A tyrosine on one of the target's helices sits at the heart of this site, with a threonine, lysines and further tyrosines nearby. The target is a putative integron gene cassette protein from bacteria, and the binder is a 71-residue miniprotein that meets it mainly through its second helix. Nothing here is measured: structures and binding effects alike are computed.

Target sequence: MMTTARDVAEWMAAQFATTTYIYQETIVYKIKNEFGADFVYSNASGNLAIGKDVLKEFRKLTEGVVIWERSEKAWRKLRPNETYKGRQAD

Starting binder: NNKNKTLKERIRDFLIKIVKGLIDTQKTIIKIVKSILKKLGVSGEKQADIEGPLYEILTAIREIKRALRAQ

In silico complex, binder last:
């Protein structure tokens, strides 16, 4: 049975069961450790980055309920009484 | 404003400032380690085995800050 980008994205989204924030710079190492190098790449700056297909699936799974917070470099769920205003927040 | 803060809130605010400093220090440590690994030609799995735990520490410090804010 072969791990797919969707499987990795589902694992990412499942981390919200135990944390409020998912930090991109940290979770990318966990993805490599749990699923292997096929789901990460070294970007032009030499930093480890999450595979683009994984991010595409993650965005689909979390549409409307998870946002990217620029100041934290992390994804989080919408707060109580917070209205979804797009994919990103400061 | 400070007039309306309890002693507990003043201590919490001070601790948050300390933890923000620890975040900046950990970011600097990561930069230095990345530079050293590059100079030593360390890449691939060994690089990830060293860098990953440093980011885990950074996450833990960030989560301490968040717990303090929730007080």
């Amino acid at each position: 049975m072969m791990t797919t980008a969707r499987d990795v994205a589902e694992w990412m989204a499942a981390q919200f069961a135990t944390t409020t924030y998912i930090y991109q710079e940290t979770i990318v190492y966990k993805i490599k450790n749990e699923f292997g190098a096929d789901f990460v790449y070294s970007n032009a700056s030499g930093n480890l980055a999450i595979g683009k297909d994984v991010l595409k699936e993650f965005r689909k799974l979390t549409e409307g309920v998870v946002i990217w917070e620029r100041s934290e470099k992390a994804w989080r769920k919408l707060r109580p009484n917070e209205t979804y205003k797009g994919r990103q927040a400061d | 404003n400070n007039k309306n803060k309890t002693l507990k809130e003043r201590i919490r605010d001070f601790l948050i400032k300390i933890v923000k400093g620890l975040i900046d220090t950990q970011k600097t440590i990561i930069k230095i380690v990345k530079s050293i690994l590059k100079k030593l030609g360390v890449s691939g799995e060994k690089q990830a085995d060293i860098e990953g735990p440093l980011y885990e520490i950074l996450t833990a410090i960030r989560e301490i800050k968040r717990a303090l804010r929730a007080q």

Each variant makes one substitution in the template, the best design so far, and is compared with it.

## Variant 1

Binder Glu51 lies against target Tyr29 and hydrogen-bonds to it. Would you expect E51M to help the binder engage?

Prediction: No, it should hinder engagement. Methionine still touches the ring but loses the hydrogen bond, which probably accounts for the decline.

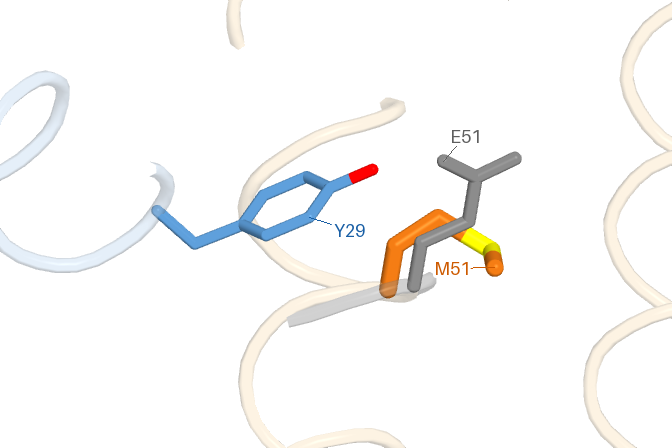
E51M beside target Tyr29, with the old side chain gray, the new one orange and target residues blue. Throughout, dashed lines are the polar contacts of just the one model drawn; the description keeps to bonds found in a majority of the models.

## Variant 2

Binder Arg62 rests on target Tyr23. How does R62H affect binding?

Prediction: Negative, strongly so. No reliable bound arrangement emerges. Histidine may be too short to reproduce arginine's contact with the ring.

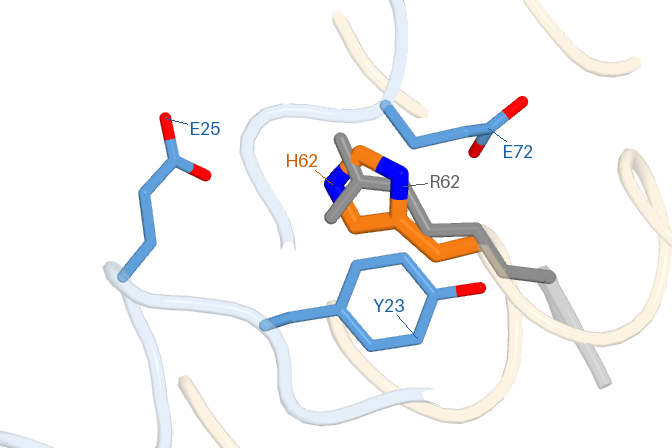
R62H with target Tyr23, Glu25 and Glu72.

## Variant 3

Binder Tyr55 nestles against target Glu25, Thr26 and Tyr29, with a backbone hydrogen bond to Thr26. Is Y55L worth synthesizing for tighter binding?

Prediction: No, it probably binds far worse. The binder's placement becomes uncertain, perhaps because leucine cannot cover the surface that the aromatic ring spans.

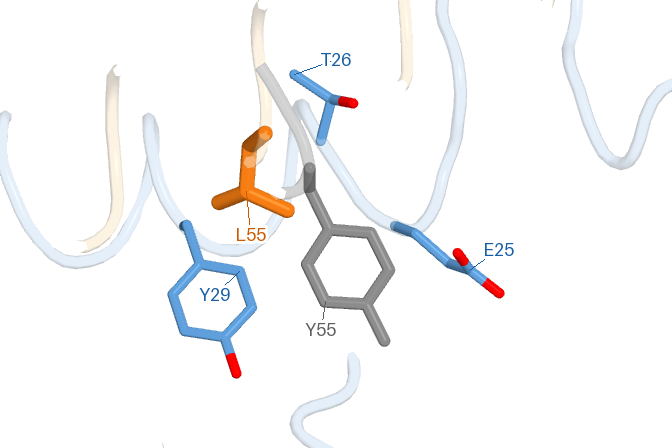
Y55L with target Glu25, Thr26 and Tyr29.

## Variant 4

Binder Glu56 forms a salt bridge with target Lys30. Is E56K beneficial, detrimental or neutral?

Prediction: Highly detrimental. The complex cannot be modelled dependably. A likely cause is that attraction between opposite charges gives way to repulsion between lysines.

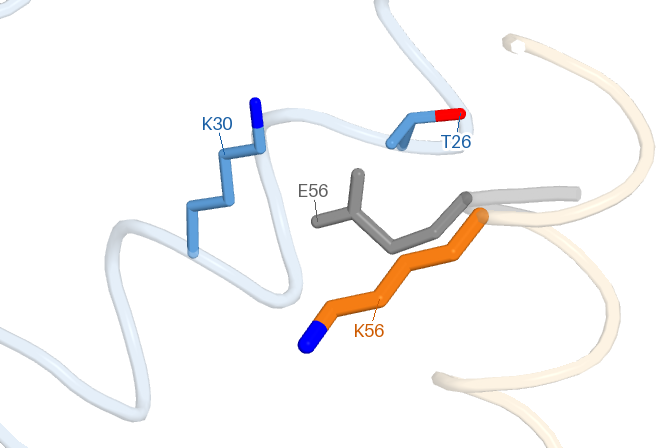
E56K with target Thr26 and Lys30.

## Variant 5

Binder Thr59 touches target Tyr23 and hydrogen-bonds to target Thr26. Is T59P going to bind worse?

Prediction: Yes, much worse, with no clear docking position. Proline lacks the hydroxyl and a backbone amide hydrogen, so it may also distort the helix.

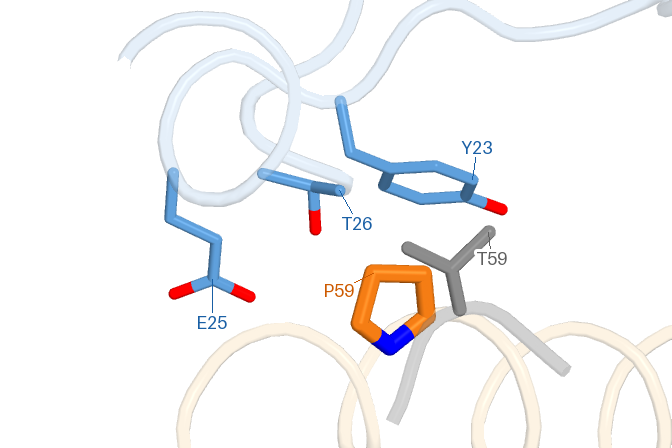
T59P with target Tyr23, Glu25 and Thr26.

## Variant 6

Binder Glu63 only grazes target Thr19 and Tyr21. Should E63V help engagement?

Prediction: No, it should hinder it severely. No trustworthy complex results. Such light contacts do not explain the loss, though valine's low helix propensity might contribute.

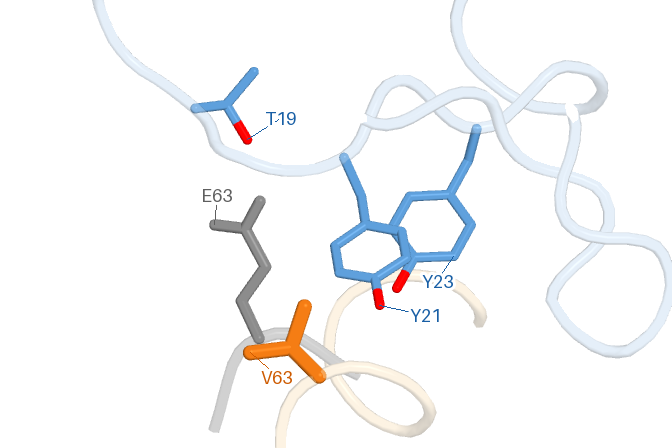
E63V with target Thr19, Tyr21 and Tyr23.

## Variant 7

Binder Glu56 still pairs with target Lys30. What is the effect of E56F?

Prediction: Positive. Phenylalanine lies against target Thr26, Tyr29 and Lys30. Burying their nonpolar parts apparently outweighs losing both that pairing and the salt bridge from binder Lys65 to target Glu72. E56F enters the template.

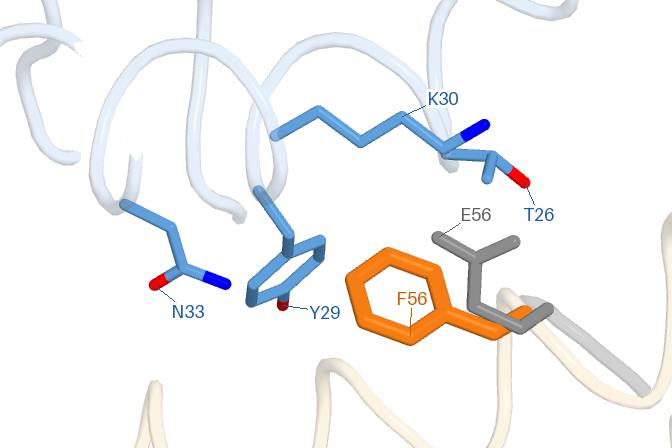
E56F with target Thr26, Tyr29, Lys30 and Asn33.

## Variant 8

Binder Ala48 sits against target Tyr29 and Lys32. Is A48I worth making if the goal is tighter binding?

Prediction: Probably not; binding looks about the same. Isoleucine keeps those contacts and reaches target Leu48 without evident benefit, so the template keeps alanine.

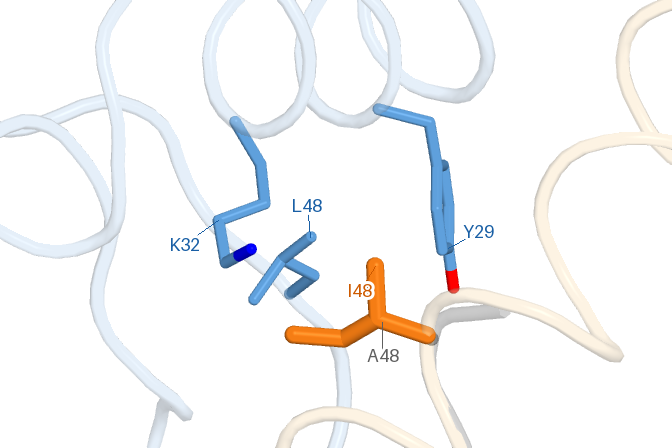
A48I with target Tyr29, Lys32 and Leu48.

## Variant 9

Binder Gly44, in the second helix, has no lasting target contact. Which label fits G44R: beneficial, detrimental or neutral?

Prediction: Beneficial. Arginine brushes target Ser42, Gly46 and Leu48. These contacts are faint, so replacing flexible glycine may also help by steadying the helix. G44R joins E56F in the template.

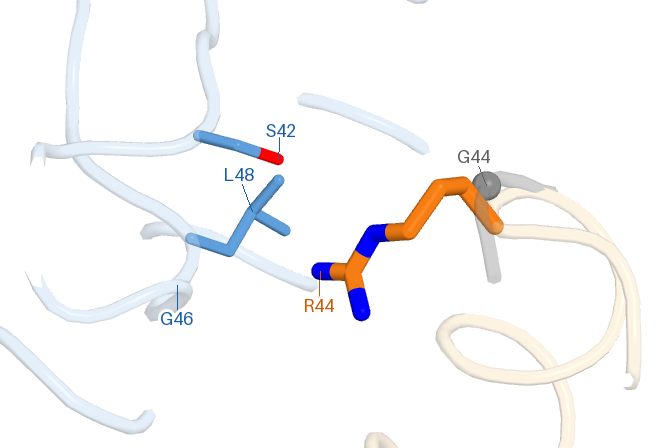
G44R with target Ser42, Gly46 and Leu48.

## Variant 10

Binder Gly52 just skims target Tyr29. Will G52A bind worse?

Prediction: Yes, far worse. Alanine presses on that ring, while binder Glu51 stops packing against it and binder Tyr55 loses its hold on target Thr26. Binder Glu63 gains contacts with target Tyr23. Even a methyl group seems enough to displace the helix.

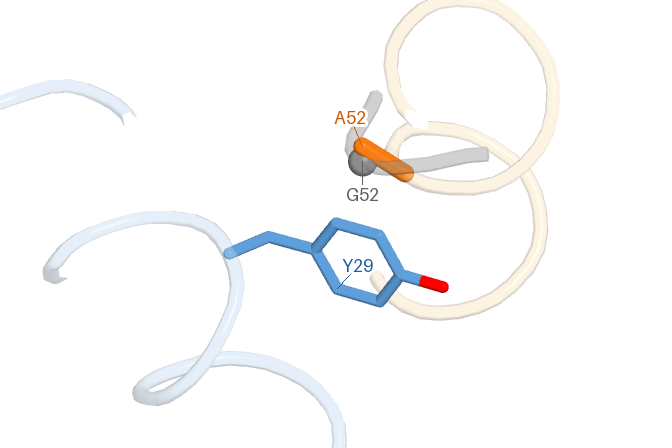
G52A with target Tyr29.

## Variant 11

Binder Thr59 leans on target Tyr23 and hydrogen-bonds to target Thr26. Would you expect T59V to aid engagement?

Prediction: No, it should hinder it greatly. Valine touches both residues without the hydrogen bond. Binder Glu51 leaves target Tyr29 and binder Tyr55 loses its backbone hydrogen bond, although binder Glu63 and Arg66 gain contacts. Since valine resembles threonine in shape, the hydroxyl probably helps seat the helix.

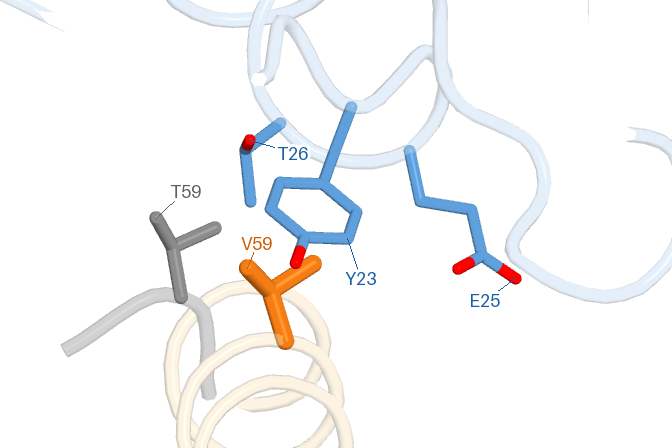
T59V with target Tyr23, Glu25 and Thr26.

## Variant 12

The template retains Thr59, facing target Tyr23 and Thr26. What does T59K do to binding?

Prediction: Negative, by a wide margin. Lysine contacts both but drops the hydrogen bond. Binder Glu51 again parts from target Tyr29, and binder Tyr55 loses its backbone hydrogen bond, suggesting a similar shift.

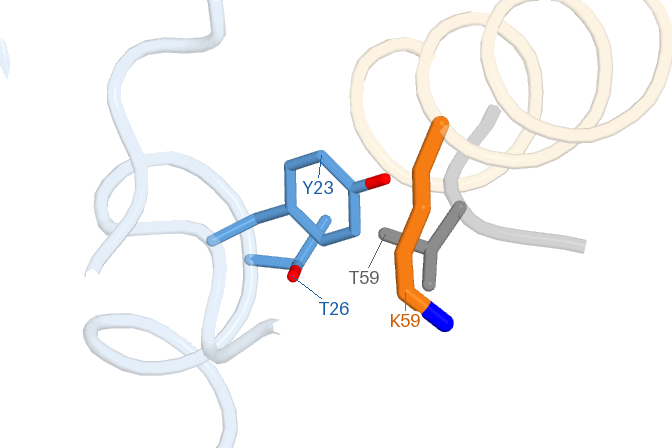
T59K with target Tyr23 and Thr26.

## Variant 13

Binder Lys34, on the first helix, hydrogen-bonds to target Asn47. Does K34A merit synthesis for tighter binding?

Prediction: No, it probably binds worse. Alanine makes no persistent target contact, presumably being too short to span the gap.

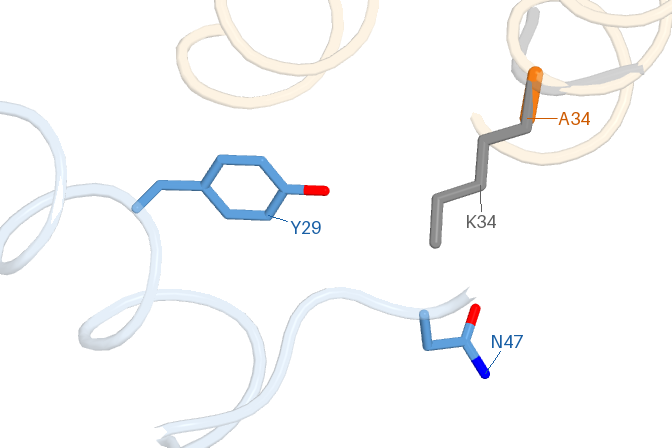
K34A with target Tyr29 and Asn47.

## Variant 14

Binder Tyr55 covers target Glu25, Thr26 and Tyr29. Would you label Y55I beneficial, detrimental or neutral?

Prediction: Very detrimental. Isoleucine keeps target Thr26 and Tyr29 but misses Glu25. Target Lys32 switches its salt bridge from binder Glu45 to Asp49, and binder Thr59 and Glu63 add contacts. The interface seems to resettle without compensating for the missing ring.

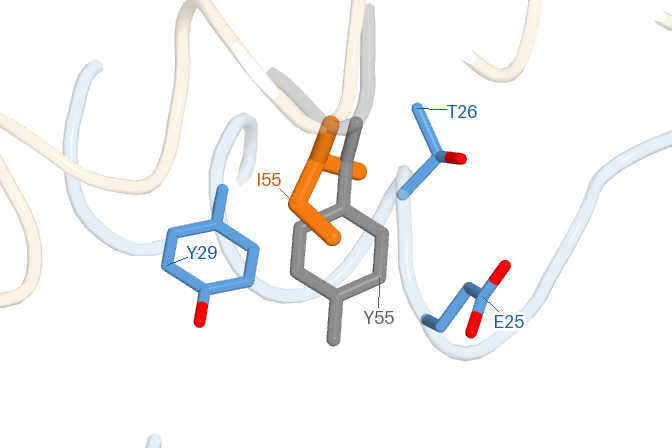
Y55I with target Glu25, Thr26 and Tyr29.

## Variant 15

Binder Thr59 meets target Tyr23 while hydrogen-bonding to target Thr26. Is T59D going to weaken binding?

Prediction: Yes, it should. Aspartate keeps the hydrogen bond, packs against target Thr26 and forms a salt bridge with target Lys30, but leaves Tyr23. Binder Arg44 and Glu63 gain hydrogen bonds as binder Tyr55 and Arg66 lose theirs. The retained bond to target Thr26 may explain why this loss is milder than with proline, valine or lysine.

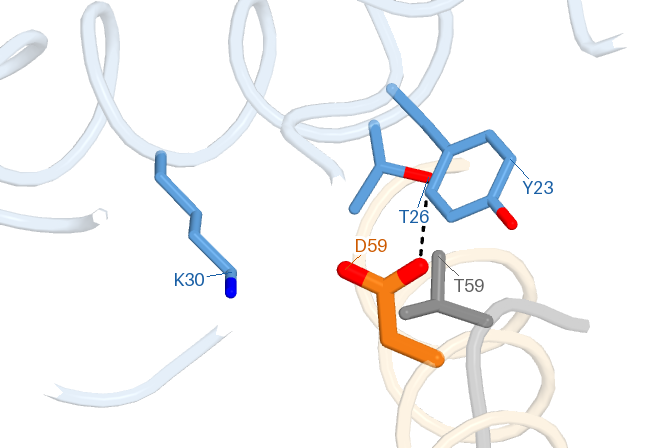
T59D with target Tyr23, Thr26 and Lys30.

## Variant 16

In the template, Arg66 rests against target Tyr21 and hydrogen-bonds to target Tyr23. Would you expect R66Q to help the binder engage?

Prediction: Yes, it should help. Glutamine preserves those interactions and adds a hydrogen bond to target Glu72. Its shorter, neutral side chain may fit these polar groups more neatly. R66Q is carried forward.

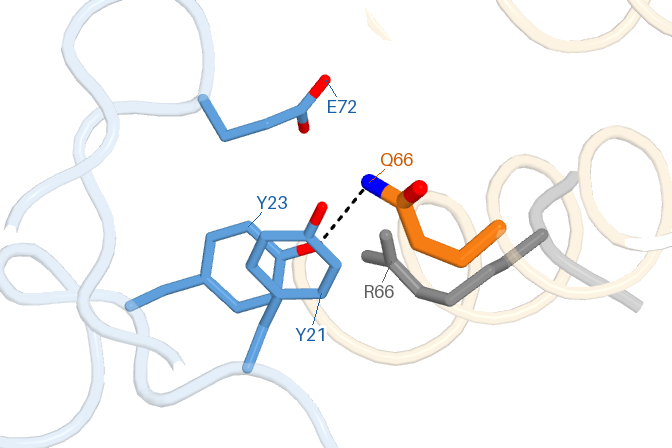
R66Q with target Tyr21, Tyr23 and Glu72.

## Variant 17

Binder Tyr55 still spans target Glu25, Thr26 and Tyr29. What verdict describes the effect of Y55N?

Prediction: Negative, and markedly so. The backbone hydrogen bond to target Thr26 survives, but asparagine packs only against target Tyr29. Like leucine and isoleucine, it is probably too small for this surface.

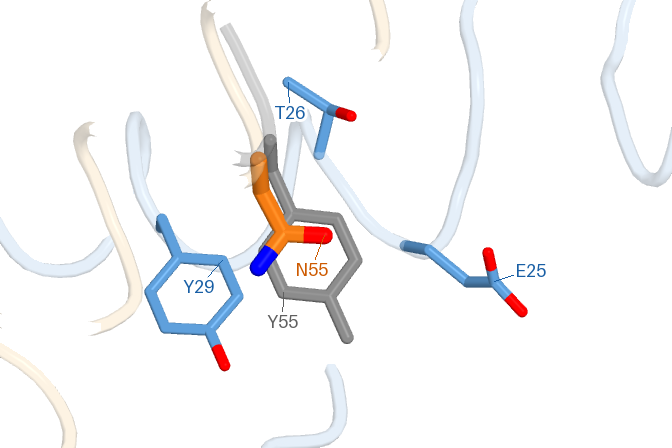
Y55N with target Glu25, Thr26 and Tyr29.

## What the target wants

The best design is G44R/E56F/R66Q, predicted to bind far better than the start, with a confidently modelled interface.

Final binder: NNKNKTLKERIRDFLIKIVKGLIDTQKTIIKIVKSILKKLGVSREKQADIEGPLYFILTAIREIKQALRAQ

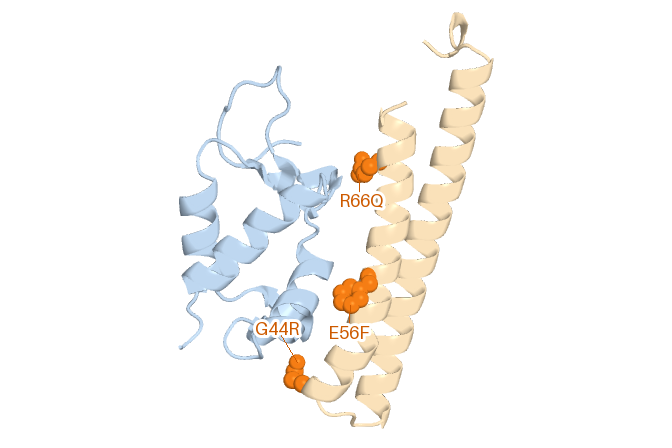
The final complex, with the target pale blue, the binder pale orange and the side chains changed by G44R/E56F/R66Q as orange spheres.

At the centre, the predictions favor aromatic rings, binder Tyr55 and Phe56, over target Thr26 and Tyr29. Binder Gly52 appears to leave room for that target tyrosine, while binder Glu51 hydrogen-bonds to it. Binder position 59 suits threonine, which combines a hydrogen bond to target Thr26 with packing against target Tyr23. Binder position 48 accepts alanine or isoleucine.

Around this core, the predictions favor polar side chains with reach. In the final model, binder Lys34, Arg44 and Glu63 hydrogen-bond to target Asn47, Ser42 and Thr19, respectively, and binder Gln66 to target Tyr23 and Glu72. Binder Arg62 lies on target Tyr23 and pairs with target Glu25. Binder Glu45 and Lys65 also form salt bridges, though no variant tests them.

In the binder, the predictions argue against smaller, nonaromatic residues at 55, added bulk at 52, lysine at 56 and proline at 59. They also disfavor shortening Lys34 or Arg62, and trading Glu51, Thr59 or Glu63 for nonpolar residues. A new contact alone does not ensure a predicted gain, especially when it unsettles those already in place.